Minibinder design against a Methanothrix STAS domain protein

The target is a STAS domain protein from an unclassified Methanothrix, and the sequence used may be a single domain of it.

Target sequence: MEIINTSIQGIPVLAVTGRIDAVTAKELDSAICGIIKEKAATMVLDLKGVDYISSSGLRVLMAAQKSLRPLRCEICLTCLQPMVREVMEATGIAGLFTIHPDRKEAITALLHT

The site is a mostly helical surface, with a hydrophobic middle bordered by loops and charged side chains. The binder has 66 residues and meets it with two helices.

Starting design: SKSKKEKKRKAEIKALKVFRKVIKIIKKYLKKIKKNKKSKKKEIKYIFNLLEVALAFIEYILLMNQ

The two are predicted to dock like this:
Amino acid sequence: MEIINTSIQGIPVLAVTGRIDAVTAKELDSAICGIIKEKAATMVLDLKGVDYISSSGLRVLMAAQKSLRPLRCEICLTCLQPMVREVMEATGIAGLFTIHPDRKEAITALLHT
Amino acid sequence: SKSKKEKKRKAEIKALKVFRKVIKIIKKYLKKIKKNKKSKKKEIKYIFNLLEVALAFIEYILLMNQ
Repeated sequence: MEIINTSIQGIPVLAVTGRIDAVTAKELDSAICGIIKEKAATMVLDLKGVDYISSSGLRVLMAAQKSLRPLRCEICLTCLQPMVREVMEATGIAGLFTIHPDRKEAITALLHT
Repeated sequence: SKSKKEKKRKAEIKALKVFRKVIKIIKKYLKKIKKNKKSKKKEIKYIFNLLEVALAFIEYILLMNQ
């Protein structure tokens, strides 16, 4: 799993490539917590390169969303691959997140709020 | 309190809805496995992941909203 941390117009963007499983979920957690610790902000998690997410990965996202909610910030998701989308929609976890088709739409939505 | 009891009831109802939805999907995949032996391994892995994800979300609904 590879994580690229960048910023687009002041908005943190995490681009993840590979599988998010029990082993790699910790790296995702560290990257998200690092952003929150430096300056809590609404961020975009780009999952274009992610073909699989385990319960460990989704627990990381749910915990981060819980910690961001009191700060009126959130994690937005983009580019869900079919398998990831199916799992999140089937369980209803998708309802916890704002999901955009791509980064451009996510950034545009956040700049208009 | 009355407000805490109502929140708990709503959370339990939501958790049951998640459980029912997941069971329907698992039944669909089990029927598929029964008919098509070649896709057995991939679909079994999907079912186990779906179950673990569902458990994680049910725990979130019941515990993290307290």

Initially, the binder's second helix runs from target Tyr52 and Met83, across Val87 and Thr91, to Met62 and Lys66. Its first helix reaches target Glu86 and Glu89 through Thr91. All structures and outcomes here are computed, so the rankings express predicted interface quality, untested by experiment.

1. The first candidate, V18N with M64F, ranks worse than the starting design, which remains the running best. Binder Asn18 lies more firmly against target Thr91 than valine does. Binder Phe64 still meets target Lys66 but loses the backbone hydrogen bond to it and the contact with target Ala63. Binder Lys21 also releases target Glu89 and Ala90. Either substitution could be responsible.

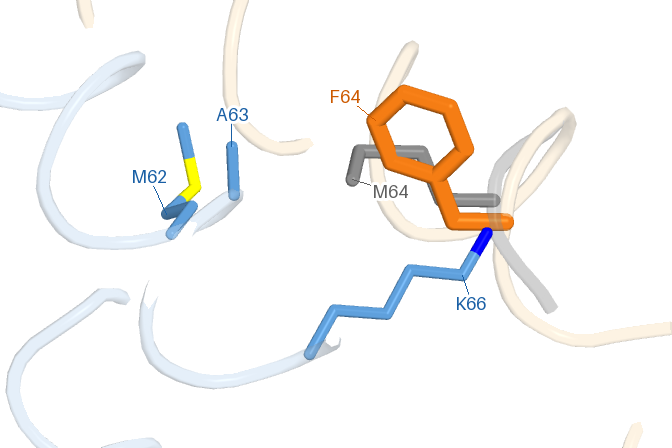
M64F beside target Met62, Ala63 and Lys66, with the old side chain gray, the new one orange and target residues blue. The close-ups each come from a single predicted structure, whose polar contacts are dashed; the text counts only contacts that most of the models share.

2. E59W with N65Q gives a poorer predicted binder and is set aside. Binder Glu59 forms a salt bridge with target Arg59, whereas tryptophan finds no lasting partner. Binder position 65 stays off the interface with either amide, so the lost charge pair is the likelier cause.

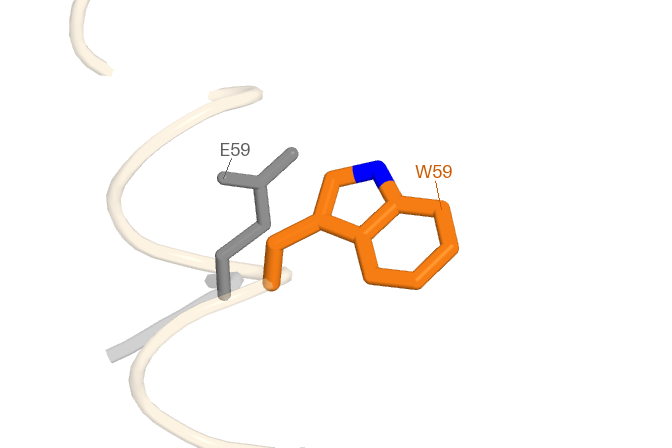
E59W, with the old binder laid onto the new pose and no target residue near enough to draw.

3. V53A with F57M ranks better and becomes the running best. Binder Val53 presses against target Ser55, Leu58, Val87 and Thr91, which alanine only brushes. Binder Met57 keeps phenylalanine's contacts with target Thr91, Gly92, Ile93 and Leu96. A smaller residue beside a more flexible one may let the helix settle more comfortably, though their effects cannot be separated.

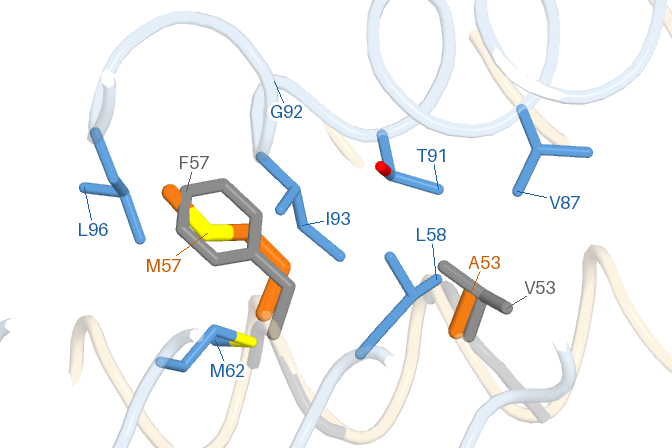
F57M and V53A among target Leu58, Val87, Thr91, Ile93 and Leu96.

4. L50W with E59D is strongly disfavored by the calculation and is dropped. Binder Leu50 touches target Val87, while tryptophan also spreads over Glu86, Ala90 and Thr91. Binder Asp59 preserves the bridge to target Arg59. Binder Lys21, Ile25 and Tyr29 lose contacts, suggesting that the large ring displaces the first helix, although the shorter acid may contribute.

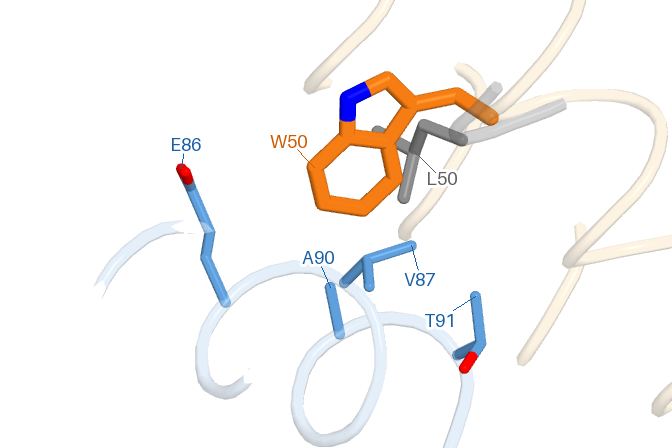
L50W with target Glu86, Val87, Ala90 and Thr91.

5. Combining A53I and E59H makes a candidate less likely to bind, by the model, and neither is kept. Binder Ile53 restores the close contacts seen with valine and adds target Ser54. Binder His59 only grazes target Arg59, with no salt bridge. Renewed bulk, the missing negative charge or both may account for the decline.

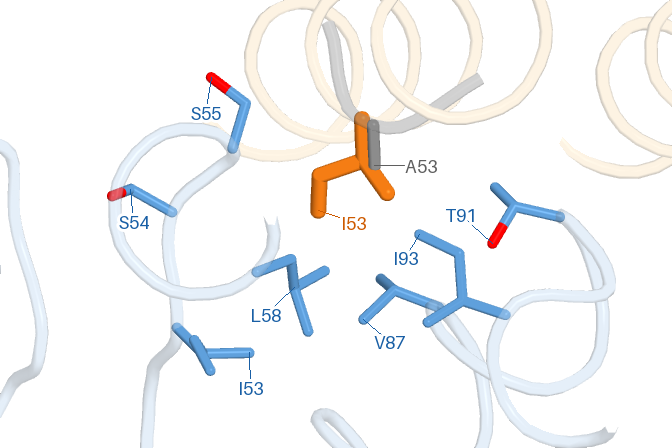
A53I with target Ser54, Ser55, Leu58, Val87 and Thr91.

6. L55E alone yields a better predicted binder and is carried forward. Binder Leu55 scarcely reaches target Arg59, but glutamate forms a salt bridge with it. Binder Lys45 also pairs with target Asp51 and meets target Tyr52. These gains appear to outweigh the contacts lost by binder Val18, Lys21 and Ile25 on the first helix.

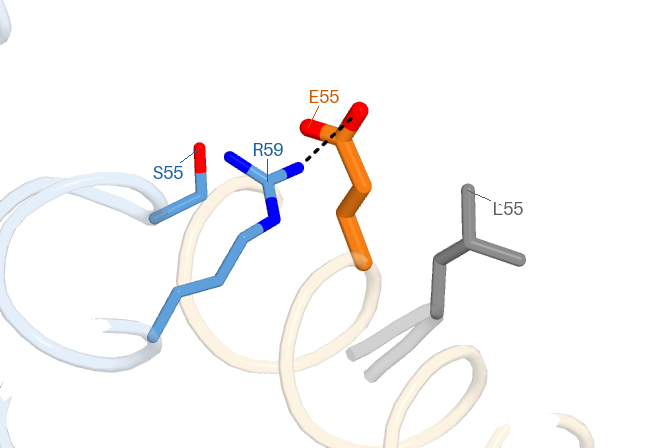
L55E with target Ser55 and Arg59.

7. A54G with Q66G ranks worse, leaving the running best unchanged. Binder position 54 skims target Thr91 either way, and binder position 66 remains unengaged, but binder Glu55 loses its bridge to target Arg59. The substituted residues' own contacts explain little. Glycine within a helix may make it less stable.

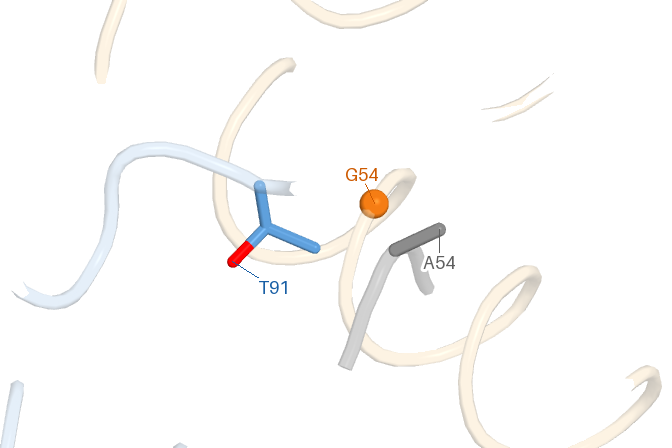
A54G beside target Thr91.

8. With Y46K and A54Y, the candidate ranks far worse and is discarded. Binder Tyr46 rests on target Met83 and Val87, whereas lysine here holds no consistent contact. Binder Tyr54 engages target Thr91 no more than alanine does. Binder Lys45 leaves target Asp51 and Tyr52 while the first helix gains contacts, suggesting a shifted pose that either substitution might cause.

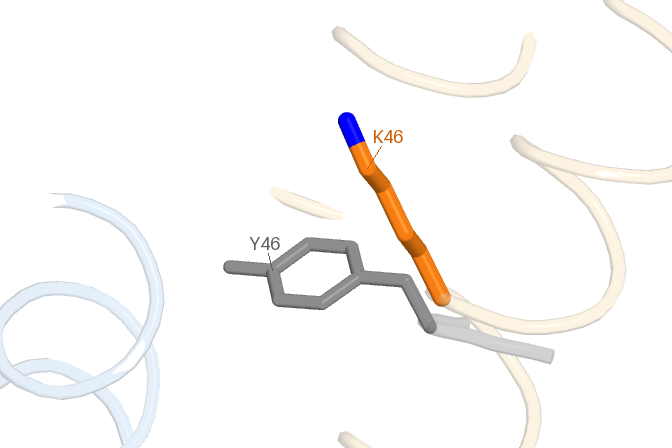
Y46K, with the old binder overlaid on the new pose and no target residue close enough to show.

9. A11G with N49L is favored by the calculation, and both enter the running best. Binder position 11 stays away from the target. Binder Leu49 gives up asparagine's hydrogen bond to the backbone of target Ile53, retains target Tyr52, Met83 and Val87, and adds packing against Ile53 and Val84. This largely nonpolar pocket plausibly suits leucine, although N49L is not tested alone.

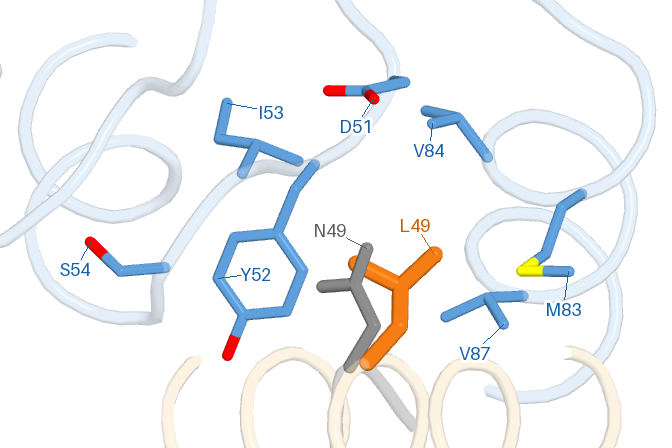
N49L among target Tyr52, Ile53, Met83, Val84 and Val87.

10. A53E produces a far poorer predicted binder, so alanine stays. Binder Ala53 now rests against target Thr91. Glutamate reaches further, among target Leu58, Val87, Met88 and Ile93, and hydrogen bonds to the Met88 backbone. Burying a carboxylate there without a positive partner probably costs more than the added contacts return.

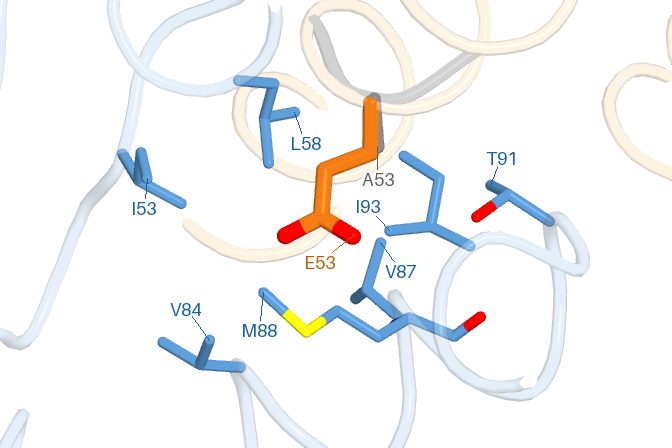
A53E among target Leu58, Val87, Met88, Thr91 and Ile93.

11. The pair V22M and I25M ranks worse and is not retained. Binder Met22 loses valine's faint contact with target Thr91, and binder position 25 trades a glancing contact with target Ala90 for one with Glu86. Binder Lys21 also loses its hydrogen bond to the target Ala90 backbone. The longer side chains find no firm hold in exchange.

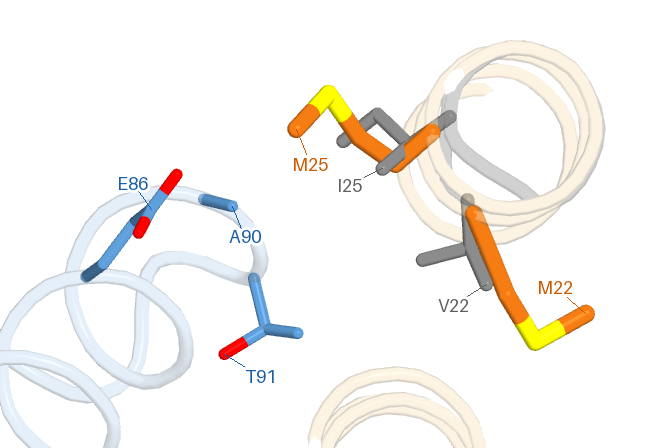
I25M and V22M with target Glu86, Ala90 and Thr91.

12. Y60F with M64E is much less likely to bind, by the model, and is dropped. Binder Phe60 keeps tyrosine's contacts with target Met62 and Leu96. Binder Glu64 stays against target Lys66, as methionine does, and even adds a salt bridge to it. The contacts do not explain this large decline.

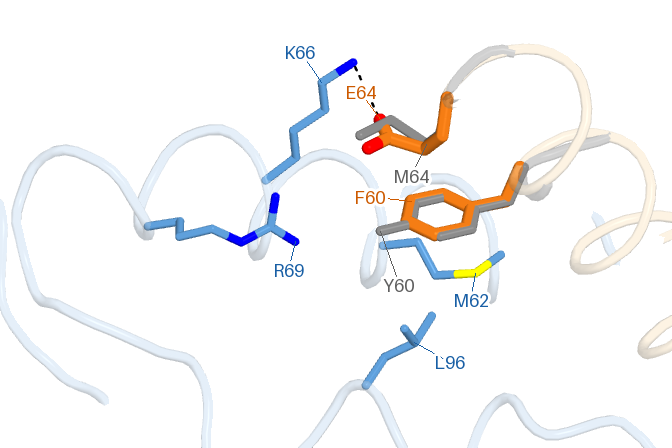
Y60F and M64E with target Met62, Lys66, Arg69 and Leu96.

13. K21M together with Y60V ranks far worse, and the running best stands. Binder Met21 loses both the packing and the hydrogen bond that lysine makes with target Ala90. Binder Val60 touches target Met62 but no longer Leu96, and binder Met57 and Met64 shed contacts too. Losing the lysine's amino group, the ring's reach or both may be to blame.

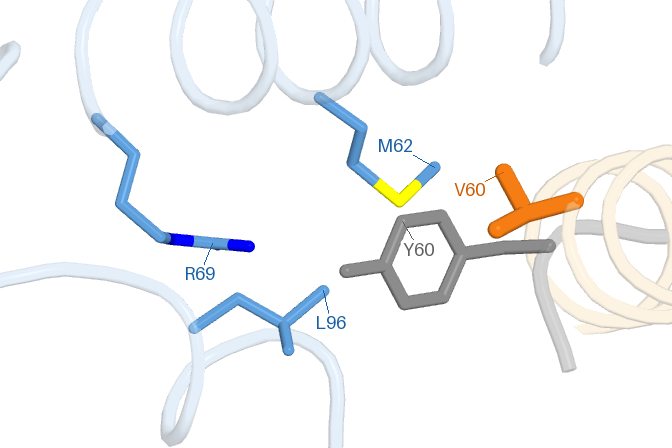
Y60V with target Met62, Arg69 and Leu96.

14. A56I on its own is strongly disfavored by the calculation and is not kept. Binder Ala56 sits against target Ser55 and Leu58. Isoleucine keeps Ser55 but exchanges Leu58 for target Arg59 and Met62. Farther away, binder Lys42 leaves target Met83 and binder Lys45 loses its bridge to target Asp51. The branched side chain probably props the helix out of position.

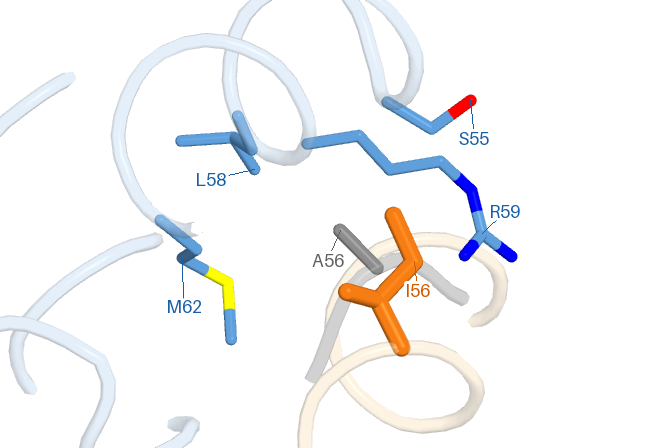
A56I with target Ser55, Leu58, Arg59 and Met62.

15. K45Y with Y60W makes a poorer predicted binder and is set aside. Binder Tyr45 replaces lysine's salt bridge to target Asp51 with a hydrogen bond to that residue's backbone. Binder Trp60 retains target Met62 but leaves Leu96 for Ala63 and Lys66. Either exchange could be costly, since one removes a charge pair and the other a hydrophobic contact.

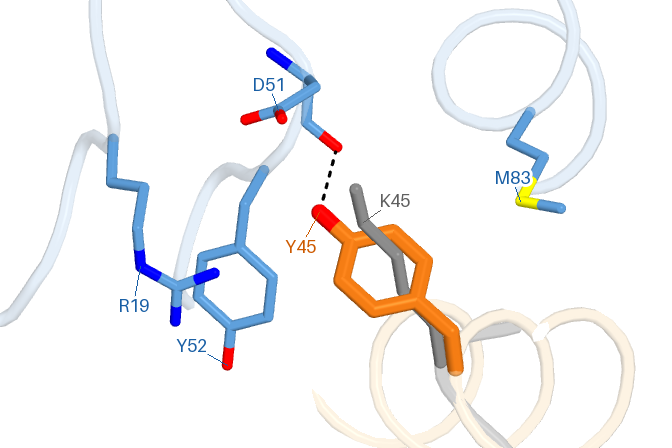
K45Y with target Arg19, Asp51, Tyr52 and Met83.

16. Y46K with Y60F ranks about level with the running best, which is retained. Binder Lys46 covers target Met83 and Val87 as tyrosine does, presumably through its aliphatic stem, and forms a salt bridge with target Glu86. Binder Phe60 preserves contact with target Met62 and Leu96, while binder Met57 loses target Thr91.

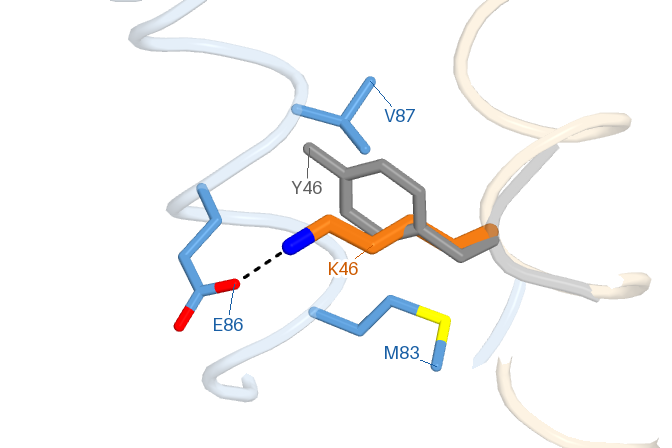
Y46K with target Met83, Glu86 and Val87.

17. Y46K alone is about as likely to bind, by the model, and is not adopted. Binder Lys46 again keeps tyrosine's partners and pairs with target Glu86, and binder Met57 again leaves target Thr91. Comparison with candidate 16 suggests that Y60F is nearly neutral, pointing to M64E as the liability in candidate 12. A54Y likewise becomes the main suspect in candidate 8, although that background differs.

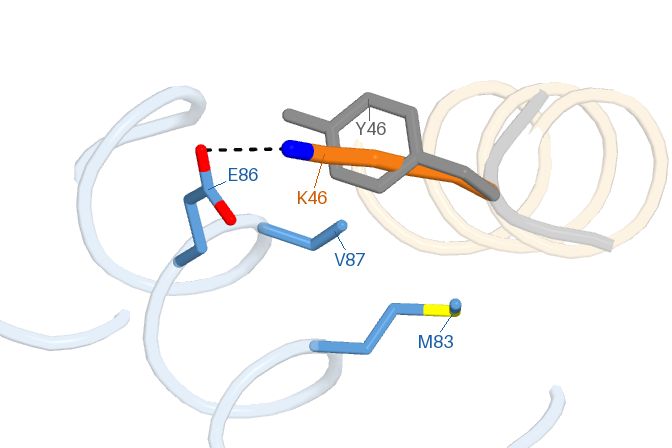
Y46K beside target Met83, Glu86 and Val87.

18. M57R with Y60F is neither favored nor disfavored by the calculation, so the running best stays. Binder Arg57 keeps methionine's contacts with target Thr91, Gly92, Ile93 and Leu96 and adds a hydrogen bond to the Thr91 backbone. Binder Phe60 again matches tyrosine's contacts. Arginine's long stem seems able to stand in for methionine.

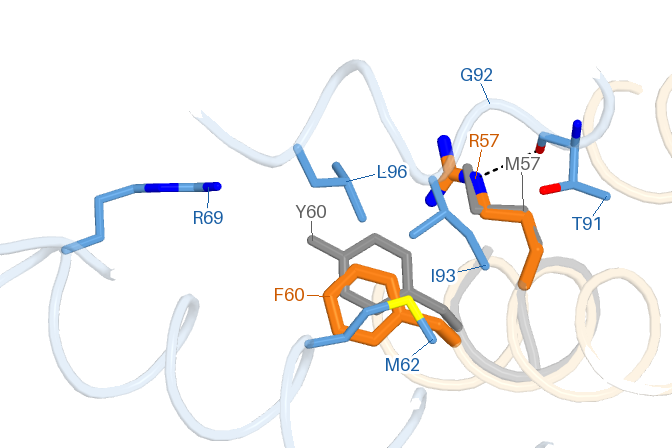
M57R and Y60F with target Met62, Thr91, Gly92, Ile93 and Leu96.

19. E52H with E59N ranks far worse and is discarded. Binder Glu52 lies against target Ser54 and Ser55, hydrogen bonding to the latter's backbone and side chain, whereas histidine only skims target Ser55 and Arg59. Binder Asn59 loses the bridge to target Arg59, and the bridge from binder Lys45 to target Asp51 also goes. Both glutamates plausibly help position the helix, but their shares are unresolved.

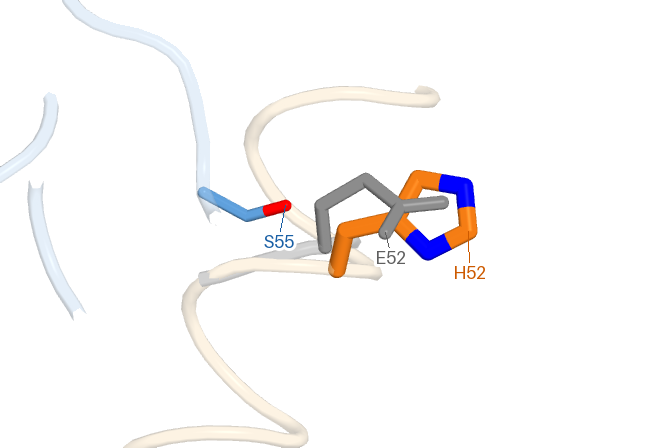
E52H near target Ser55, with the old binder laid onto the new pose.

The best design overall is candidate 9, which carries A11G, N49L, V53A, L55E and F57M. It ranks far better than the starting design, and its interface is predicted with confidence.

Final design: SKSKKEKKRKGEIKALKVFRKVIKIIKKYLKKIKKNKKSKKKEIKYIFLLLEAAEAMIEYILLMNQ

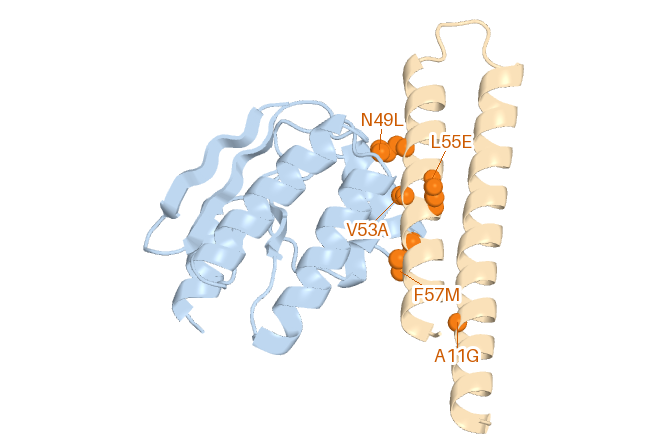
The whole final complex, with the target pale blue, the binder pale orange and side chains that differ from the start as orange spheres.

The predictions favor an interface carried by the binder's second helix, with small residues at its center. Binder Ala53 faces target Thr91, and binder Ala56 faces target Ser55 and Leu58. Longer nonpolar side chains flank them: binder Leu49 in the pocket around target Ile53 and Val84, and binder Met57 against target Ile93 and Leu96. Binder position 60 suits tyrosine or phenylalanine, spanning target Met62 and Leu96. Lysine at binder position 46 and arginine at 57 are tolerated without evident gain.

Around this core, the predictions favor matched polar groups: binder Glu52 with target Ser55, binder Glu59 with target Arg59, and binder Lys45 with target Asp51, though the evidence for each comes from paired substitutions. Glutamate at binder position 55 helps by itself, even though its bridge to target Arg59 does not persist in the final model. On the first helix, binder Lys21 holds the backbone of target Ala90.

The clearest things to avoid are a buried charge at binder position 53 and branched bulk at 56. Paired substitutions also argue, less directly, against tryptophan at binder positions 50 or 60, valine at 60, and replacing binder Ala54 or Met64. An added contact or salt bridge does not by itself make a better predicted binder, particularly when it unsettles the fit along the rest of the helix.